A helical minibinder against the relaxosome protein MobC

The target was the plasmid mobilization protein MobC from Chitinophagaceae, with the sequence: MRKKVKELDALKYDIKLRVTQHHYDRLNKLLSASRYRNMSELLRDIVCNRQVITYTHDESLDIVMIELVRLRKELNSIGININQITRQINSTAKQVLKVTLVLQATAMLKEVKDSMQPILSIVAELSKKWLRK

The starting design was a minibinder of 70 residues: VRRLISRLRRLYREIRELIDEGRDLARRRRDNGDDDDDDEAVERFYRRAIRVMRELLFILFLLIFFIASQ

This is the structural model for those sequences.
């Protein structure tokens, strides 16, 4: 009779998983230091009762991380190019060349600005969510 | 985090200013020819651009570290 255990609370499903030796050793240490009777009870508490497993790590944070990594890569490339242009300007006095190098640096800065704008928009939305949490 | 976001917005404004300055420098050199003040202005432009880029990389590193540690 399942009246004392609601349908949603019944243990109906088996879950099988594999872990590395490192994580297996850590799980055994946790079990030994805990009040849990067996590994299944420990894992069930971790999986079912830890709200930190799902975290509030929503899609917006993942998008921000991806865009930050892209911007960092672009900045590294632009930083190298700007240093090369600076050396060329210091070694030449021709006016036409200096104008071209200034325009190149300005175009690179515009690319950086355009890459920053999505990040600033997402951060503004995340600031609202972070304040409410 | 709020200070990092505020610094990021400030850097965005500085980059917009640098873009305008670069366009102005290119226009002035085309119109006026060689000018000693322009050489100093061009060097200042690049020095500011490099500083802003390095500061932005540092702020991005801190933001990536902060988000990854959440």

The site lay along two helical stretches of the target, roughly Leu61 to Ile89 and Gln95 to Leu131. It was largely nonpolar, with polar side chains such as Arg72, Gln95 and Lys113 along its margins. The binder's first helix followed the later stretch, while its second ran mainly along the earlier one. All structures and binding effects here were model predictions, and experiments might show otherwise.

Each variant was made from the best design so far, called the baseline, and compared with it. Swapped residues always belonged to the binder, and the partners named for them belonged to the target.

1. In Gly22Met/Leu56Val, the original glycine grazed the target's Val102 and Thr106, and the leucine rested against Leu75 and Met116. The model's output was greatly impaired binding, and the starting design stayed the baseline. No reliable arrangement of the complex emerged. Methionine may have crowded a close approach between helices, or the shorter valine may have left a nonpolar pocket underfilled.

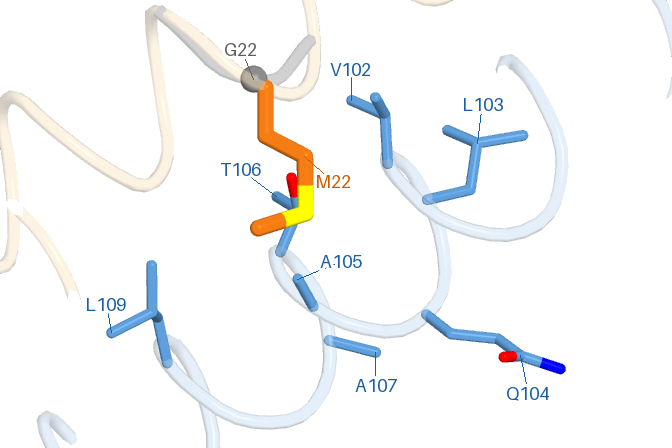
Gly22Met laid onto the baseline's pose near the target's Val102, Thr106 and Leu109, with the old residue gray, the new one orange and target residues blue. In every panel, a dashed line is a polar contact in that particular model; the description keeps to bonds found in a majority of the models.

2. Arg23Lys/Arg30Val/Asp34Pro/Asp39Gly changed residues with only glancing contacts: Arg23 with the target's Thr106 and Lys110, Arg30 with Leu103, Asp34 with Gln95, and Asp39 with Lys98. On balance, predicted binding was about the same, and the swaps were not kept. Lys23 sat near the like charge of Lys110, Pro34 still brushed Gln95, and Val30 and Gly39 had no lasting partners. These peripheral positions probably had little to lose.

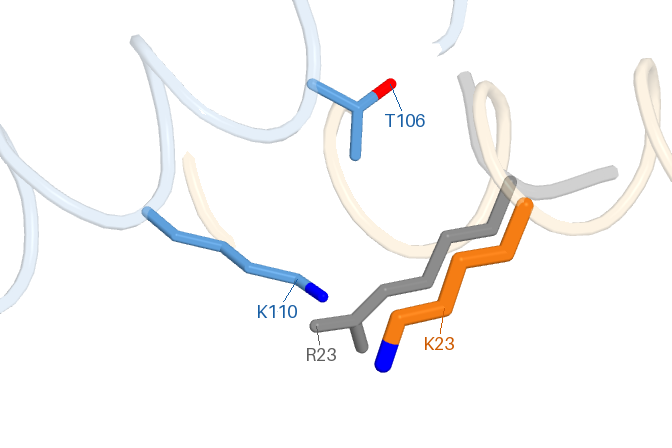
Arg23Lys beside the target's Thr106 and Lys110.

3. Arg23Met/Gly33Phe replaced the arginine at the edge of the target's Thr106 and Lys110, and a loop glycine that skimmed Gln95. With these swaps, predicted binding weakened, and the baseline stood. Met23 settled against Thr106, while Phe33 made only faint contact with Gln95. The contacts did not explain the loss, though the loop may have needed glycine's flexibility.

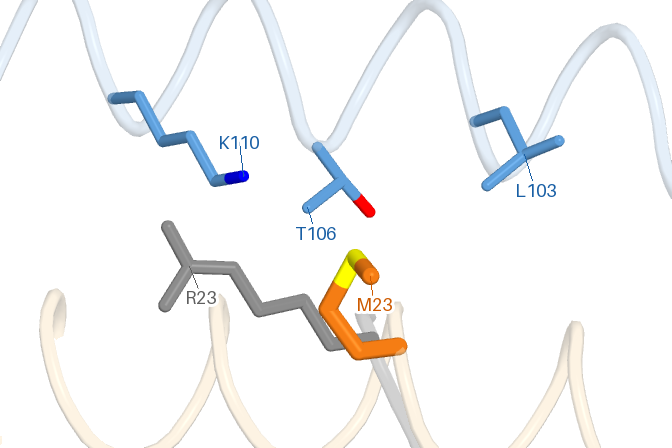
Arg23Met with the target's Leu103, Thr106 and Lys110.

4. In Leu8Phe/Ile50Arg, the leucine had lain against the target's Met116 and Leu120, and the isoleucine had grazed Ile82 and Thr86. Relative to the baseline, predicted binding improved, and both swaps were carried forward. Phe8 kept the old partners and also reached Leu71 and Ile119, bridging the target's two stretches. Arg50 lightly met Ile82, Asn83 and Thr86, and the binder's Tyr12 lost its hydrogen bond to the target's Gln117. Fuller occupation of a nonpolar hollow by the ring was a plausible cause, although neither swap was tried alone.

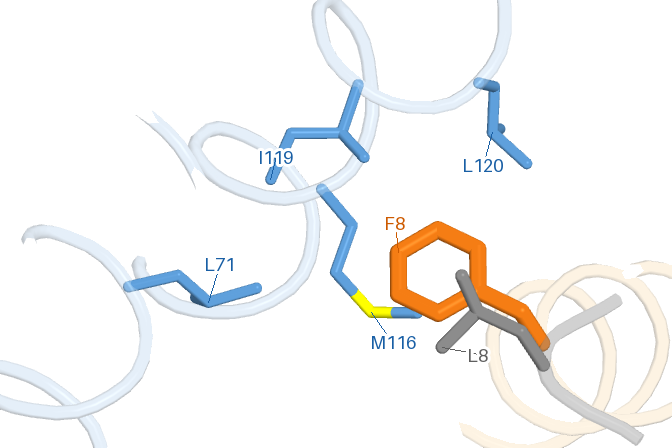
Leu8Phe among the target's Leu71, Met116, Ile119 and Leu120.

5. Ile19Ala/Glu55Arg altered an isoleucine nestled among the target's Thr106, Leu109, Lys110 and Lys113, and a glutamate with no consistent partner. The predicted consequence was severely weakened binding, so both swaps were dropped. The model could not place the binder with confidence. Alanine probably failed to cover the leucine and the hydrocarbon stems of the lysines, though the charge reversal at position 55 could also have contributed.

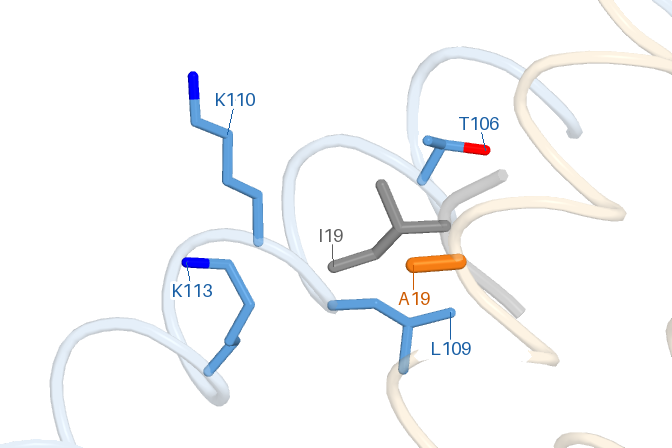
Ile19Ala laid onto the baseline's pose, with the target's Thr106, Leu109, Lys110 and Lys113.

6. Arg2Tyr/Phe8Lys/Leu56Ile/Leu57Phe replaced an arginine that brushed the target's Leu131, the ring in the hollow around Met116, and neighboring leucines on Leu75, of which Leu56 also met Met116. This variant was predicted to associate far less readily than the baseline and was set aside. Its position on the target was uncertain. Burying a charged lysine among nonpolar side chains seemed the likeliest liability, but the other swaps could not be excluded.

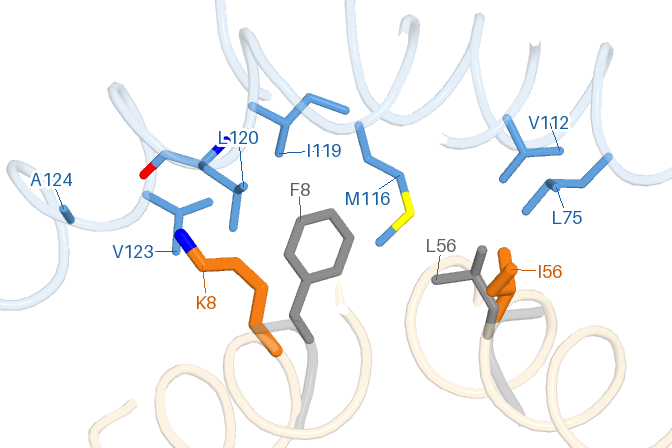
Phe8Lys and Leu56Ile laid onto the baseline's pose near the target's Leu75, Met116, Ile119 and Leu120.

7. In Asp34Ala/Gln70Leu, the aspartate was hydrogen-bonded to the target's Gln95 in the current baseline, and the terminal glutamine had no regular contact. The model returned essentially unaltered binding, and the baseline was retained. Ala34 stayed against Gln95 without the hydrogen bond, and Leu70 reached Leu61. Interactions in a loop or at a chain end may have been too exposed and mobile to matter much.

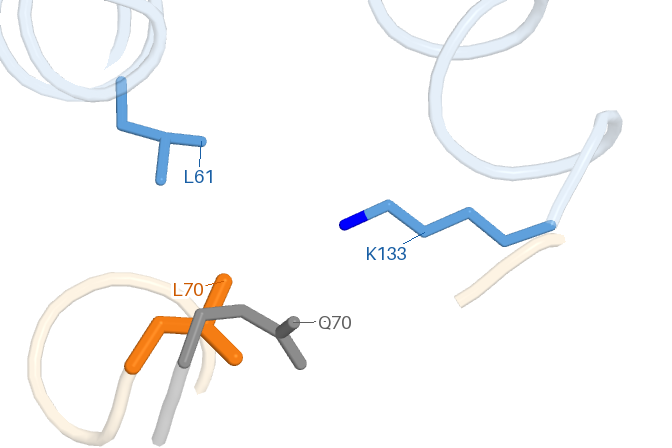
Gln70Leu near the target's Leu61 and Lys133.

8. Leu18Gly/Leu57Met removed a leucine that only skimmed the target's Leu109 and another that leaned on Leu75. The overall prediction was much poorer binding, and neither swap was kept. No dependable complex was obtained. Glycine in mid-helix may have destabilized the binder itself, a cost that target contacts would not reveal, although the methionine's share was unknown.

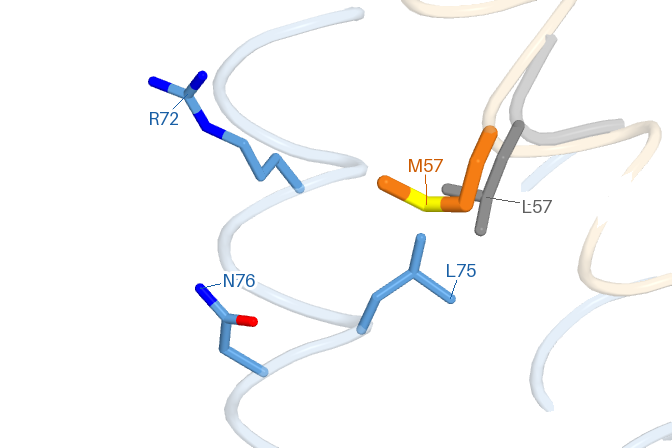
Leu57Met with the target's Arg72, Leu75 and Asn76.

9. In Arg16Glu/Leu56Asp/Leu57Met/Ile67Leu, Arg16 had lain along the target's Lys113, Leu56 against Leu75 and Met116, Leu57 against Leu75, and Ile67 against Val64, Met65 and Trp130. With this set, predicted binding fell sharply, and the baseline remained. The model found no convincing placement. A carboxylate at position 56 would have been costly to bury between leucine and methionine, making it the leading suspect, but methionine 57 had now also appeared in two losing variants.

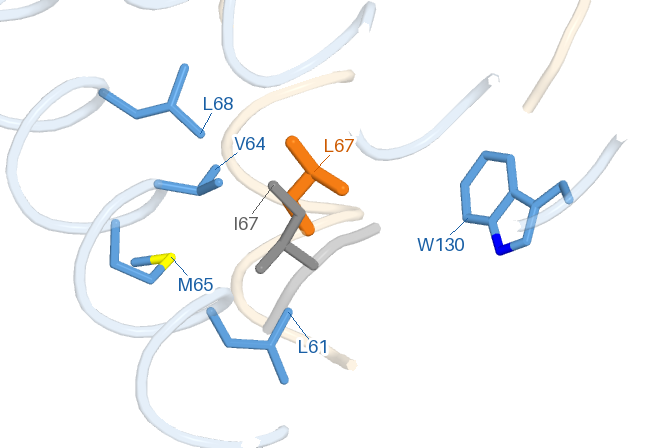
Ile67Leu with the target's Val64, Met65 and Trp130.

10. Arg16Trp/Ile67Thr again changed the arginine alongside the target's Lys113 and the isoleucine among Val64, Met65 and Trp130. Against the baseline, predicted binding deteriorated greatly, and the variant was discarded. Trp16 still met Lys113, but Thr67 retained only Met65. Elsewhere, the binder's Phe66 lost Trp130, its Gln70 gained that partner, and its Ile15 reached Val112. A hydroxyl may have suited this nonpolar patch poorly, or the tryptophan may have been too bulky.

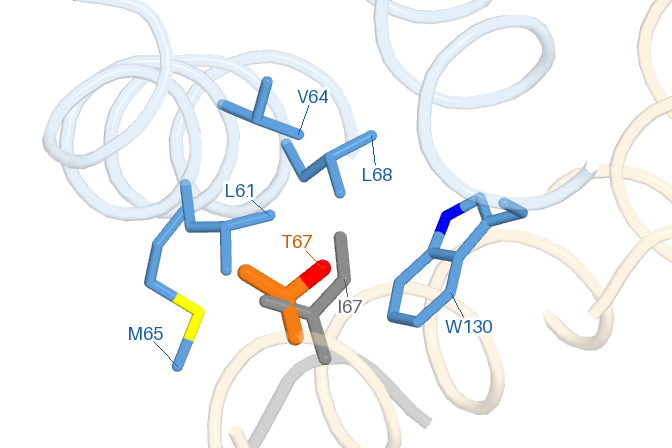
Ile67Thr near the target's Val64, Met65 and Trp130.

11. In Ile15Leu/Leu25Ile, the isoleucine had contacted the target's Leu109, Lys113 and Met116, and the leucine had grazed Val102. The computed result was roughly preserved binding, and the baseline did not change. Leu15 traded Met116 for Val112, while Ile25 sat more fully against Val102. Both swaps conserved size and nonpolar character, which probably let them cover comparable surface.

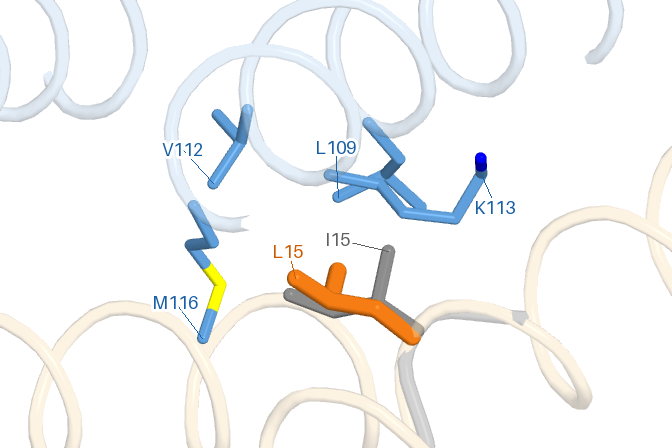
Ile15Leu among the target's Leu109, Val112, Lys113 and Met116.

12. The next variant was Tyr12Phe/Tyr46Phe/Leu57Tyr/Phe61Asp. Tyr12 had covered the target's Lys113, Met116 and Leu120. Tyr46 had lain among Ile85, Ile89, Val102 and Ala105, hydrogen-bonding to the backbone of Leu101 and Val102. Leu57 had touched Leu75, and Phe61 had lacked a stable partner. The variant was predicted to associate more readily and became the baseline. Both new phenylalanines kept the nonpolar contacts, with Phe12 adding Gln117 and Phe46 giving up the hydrogen bonds. Tyr57 extended to Asn76, and Asp61 formed a salt bridge with Arg72. Turning an idle nonpolar residue into a charge partner offered a reasonable explanation, but the gain belonged to the whole set.

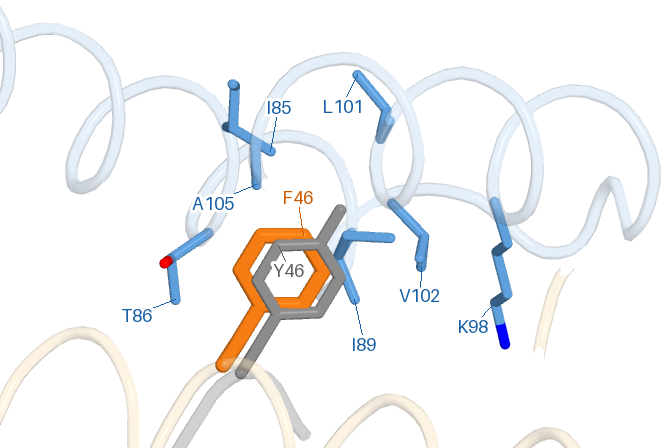
Tyr46Phe among the target's Ile85, Ile89, Leu101, Val102 and Ala105.

13. In Arg9Asn/Phe12Glu, the arginine had rested on the target's Leu120, and the ring had spanned Lys113, Met116, Gln117 and Leu120. The model reported little change in binding, and the swaps were not adopted. Asn9 only grazed Leu120, while Glu12 kept Met116 and Leu120. Position 12 was perhaps open enough for glutamate to lay its stem on the target and leave its charge in water.

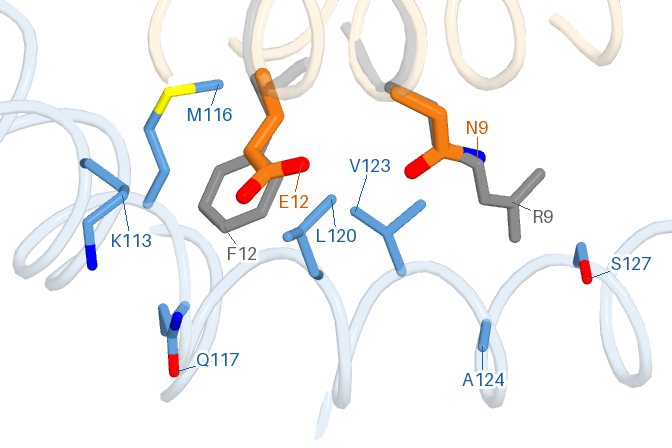
Phe12Glu and Arg9Asn near the target's Lys113, Met116, Gln117 and Leu120.

14. Val1Ile/Arg29Tyr changed the terminal valine on the target's Trp130 and an arginine on Val99. The net prediction was that binding was about unaffected, so the baseline held. Ile1 kept Trp130, Tyr29 touched Gln95 as well as Val99, and the binder's Met53 gained Leu109. Extra bulk at the ends of the first helix apparently offered little.

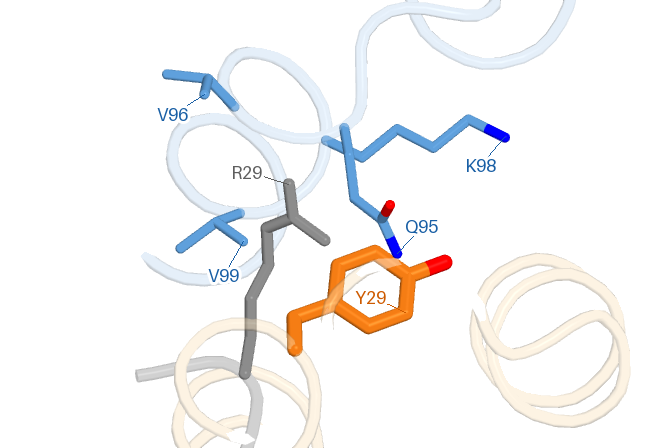
Arg29Tyr beside the target's Gln95 and Val99.

15. In Arg16Met/Leu60Val, the arginine had run along the target's Lys113, and the leucine had met Leu71, Arg72 and Leu75. With this pair, predicted binding improved, and both swaps entered the baseline. Met16 kept Lys113, and Val60 added Leu68 to the earlier partners, while the binder's Ile67 lost Val64. Methionine may have preserved contact with the lysine's stem without charge repulsion, and the compact valine may have seated the helix more snugly.

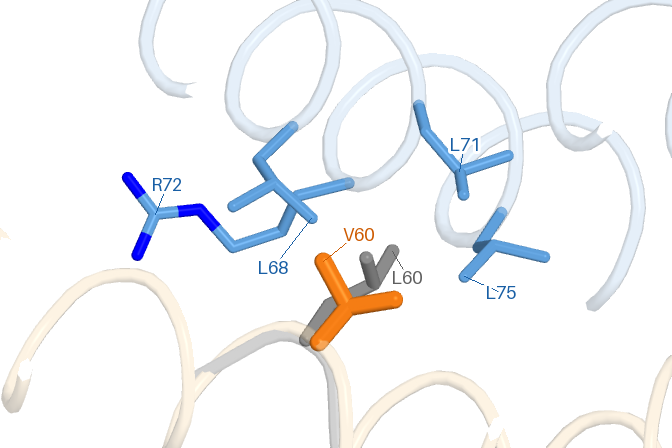
Leu60Val among the target's Leu68, Leu71, Arg72 and Leu75.

16. Ala49Phe/Leu56Ala replaced an alanine with no settled contact and the leucine between the target's Leu75 and Met116. Compared with the baseline, predicted binding declined, and the variant was rejected. Phe49 reached Ile82, Ala105, Met108 and Leu109, but Ala56 lost Met116. The binder's Leu11, Phe45 and Phe46 gained Met116, Val102 and Leu101, respectively, while its Phe8 lost Leu71 and its Met53 lost Leu75. The new contacts may not have repaid a gap at position 56, or the ring may have pushed the helices out of register.

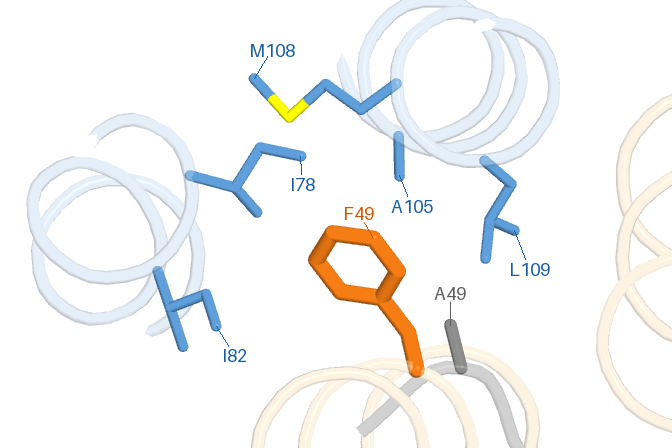
Ala49Phe near the target's Ile82, Ala105, Met108 and Leu109.

17. In Arg2Phe/Asp34Asn/Leu56Pro/Leu63Phe, Arg2 had rested on the target's Leu131, Asp34 had by now no steady partner, Leu56 had joined Leu75 and Met116, and Leu63 had met Leu68. The modelled consequence was much weaker binding, leaving the baseline in place. Phe2 lost Leu131, Asn34 touched Gln95, Pro56 kept only Leu75, and Phe63 stayed on Leu68. The binder's Phe46 gained Leu101, but its Ile15, Val60 and Phe66 lost Lys113, Leu75 and Trp130, respectively. Proline, which lacks a backbone hydrogen-bond donor, probably distorted the second helix.

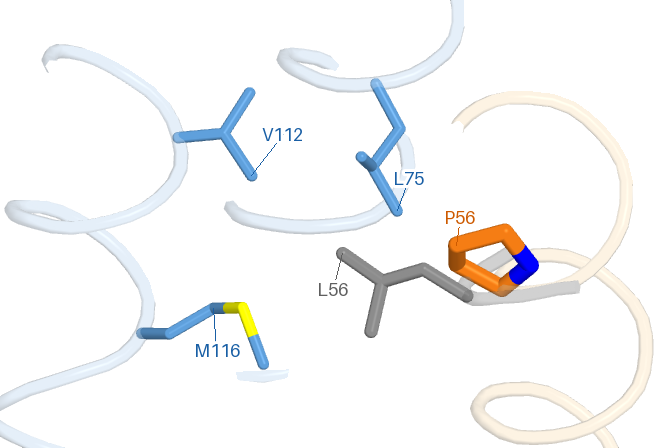
Leu56Pro with the target's Leu75, Val112 and Met116.

18. Ala26Tyr/Val60Leu enlarged an alanine on the target's Leu103 and the valine among Leu68, Leu71, Arg72 and Leu75. The variant was expected to associate less readily than the baseline and was not kept. Tyr26 added Val99 and the binder's Ile15 gained Met116, but Leu60 lost Leu68. This agreed with a preference for valine at position 60, although crowding by the tyrosine was also possible.

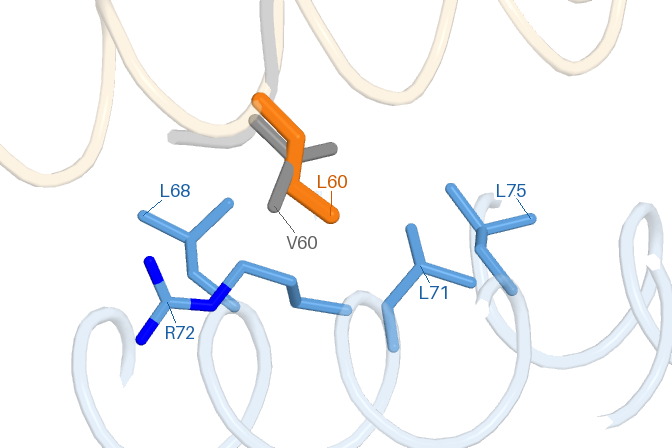
Val60Leu with the target's Leu68, Leu71, Arg72 and Leu75.

19. In Tyr57Phe/Ile67Val, the tyrosine had lain across the target's Arg72 and Leu75, and the isoleucine against Met65 and Trp130. The model indicated largely unaltered binding, and the baseline stayed. Phe57 kept the same partners, suggesting that the hydroxyl was dispensable. Val67 held Met65 and exchanged Trp130 for Val64, so a smaller side chain seemed acceptable here if it remained nonpolar.

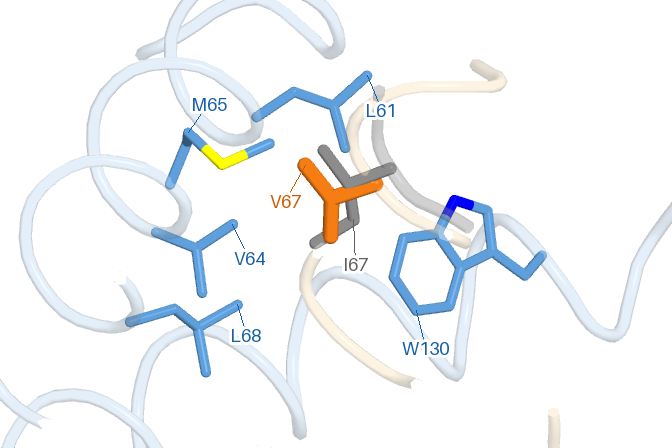
Ile67Val near the target's Val64, Met65 and Trp130.

The best design overall was variant 15, which carried Leu8Phe/Tyr12Phe/Arg16Met/Tyr46Phe/Ile50Arg/Leu57Tyr/Leu60Val/Phe61Asp. It was predicted to bind far better than the starting design, with a confidently modelled interface.

Its sequence was: VRRLISRFRRLFREIMELIDEGRDLARRRRDNGDDDDDDEAVERFFRRARRVMRELYFIVDLLIFFIASQ

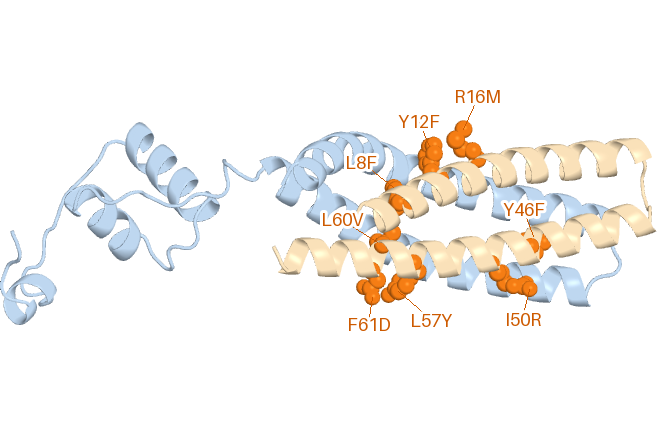
The whole final complex, with the target pale blue, the binder pale orange and side chains that differ from the start shown as orange spheres.

For this target, the predictions favored two intact helices presenting a continuous nonpolar face, though no swap was tested alone. On the binder's first helix, they favored phenylalanine at position 8 for the target's Leu71, Met116, Ile119 and Leu120, isoleucine or leucine at 15, and isoleucine at 19 over the target's Leu109 and nearby lysines. On the second, they favored phenylalanine at 46 by the target's Ile85 and Val102, leucine at 56 between Leu75 and Met116, an aromatic ring at 57, compact valine at 60 near Leu68, and isoleucine or valine at 67 against Met65. Binder Met53 and Ile64 also lined this face but were never varied.

At the margins, the favored design matched the target's polar groups, with binder Asp61 pairing with Arg72, Asp39 pairing with Lys98, Arg50 hydrogen-bonding to Thr86, and uncharged Met16 lying beside Lys113. Binder positions 1, 9, 12, 29, 34 and 70 tolerated change with little predicted effect.

The predictions argued against charge at binder positions 8 and 56, trimming position 19 to alanine, a polar side chain at 67, and introducing glycine or proline in mid-helix. Every variant that gave up the binder's Leu56 was predicted to bind less well, making it the residue most consistently worth leaving alone.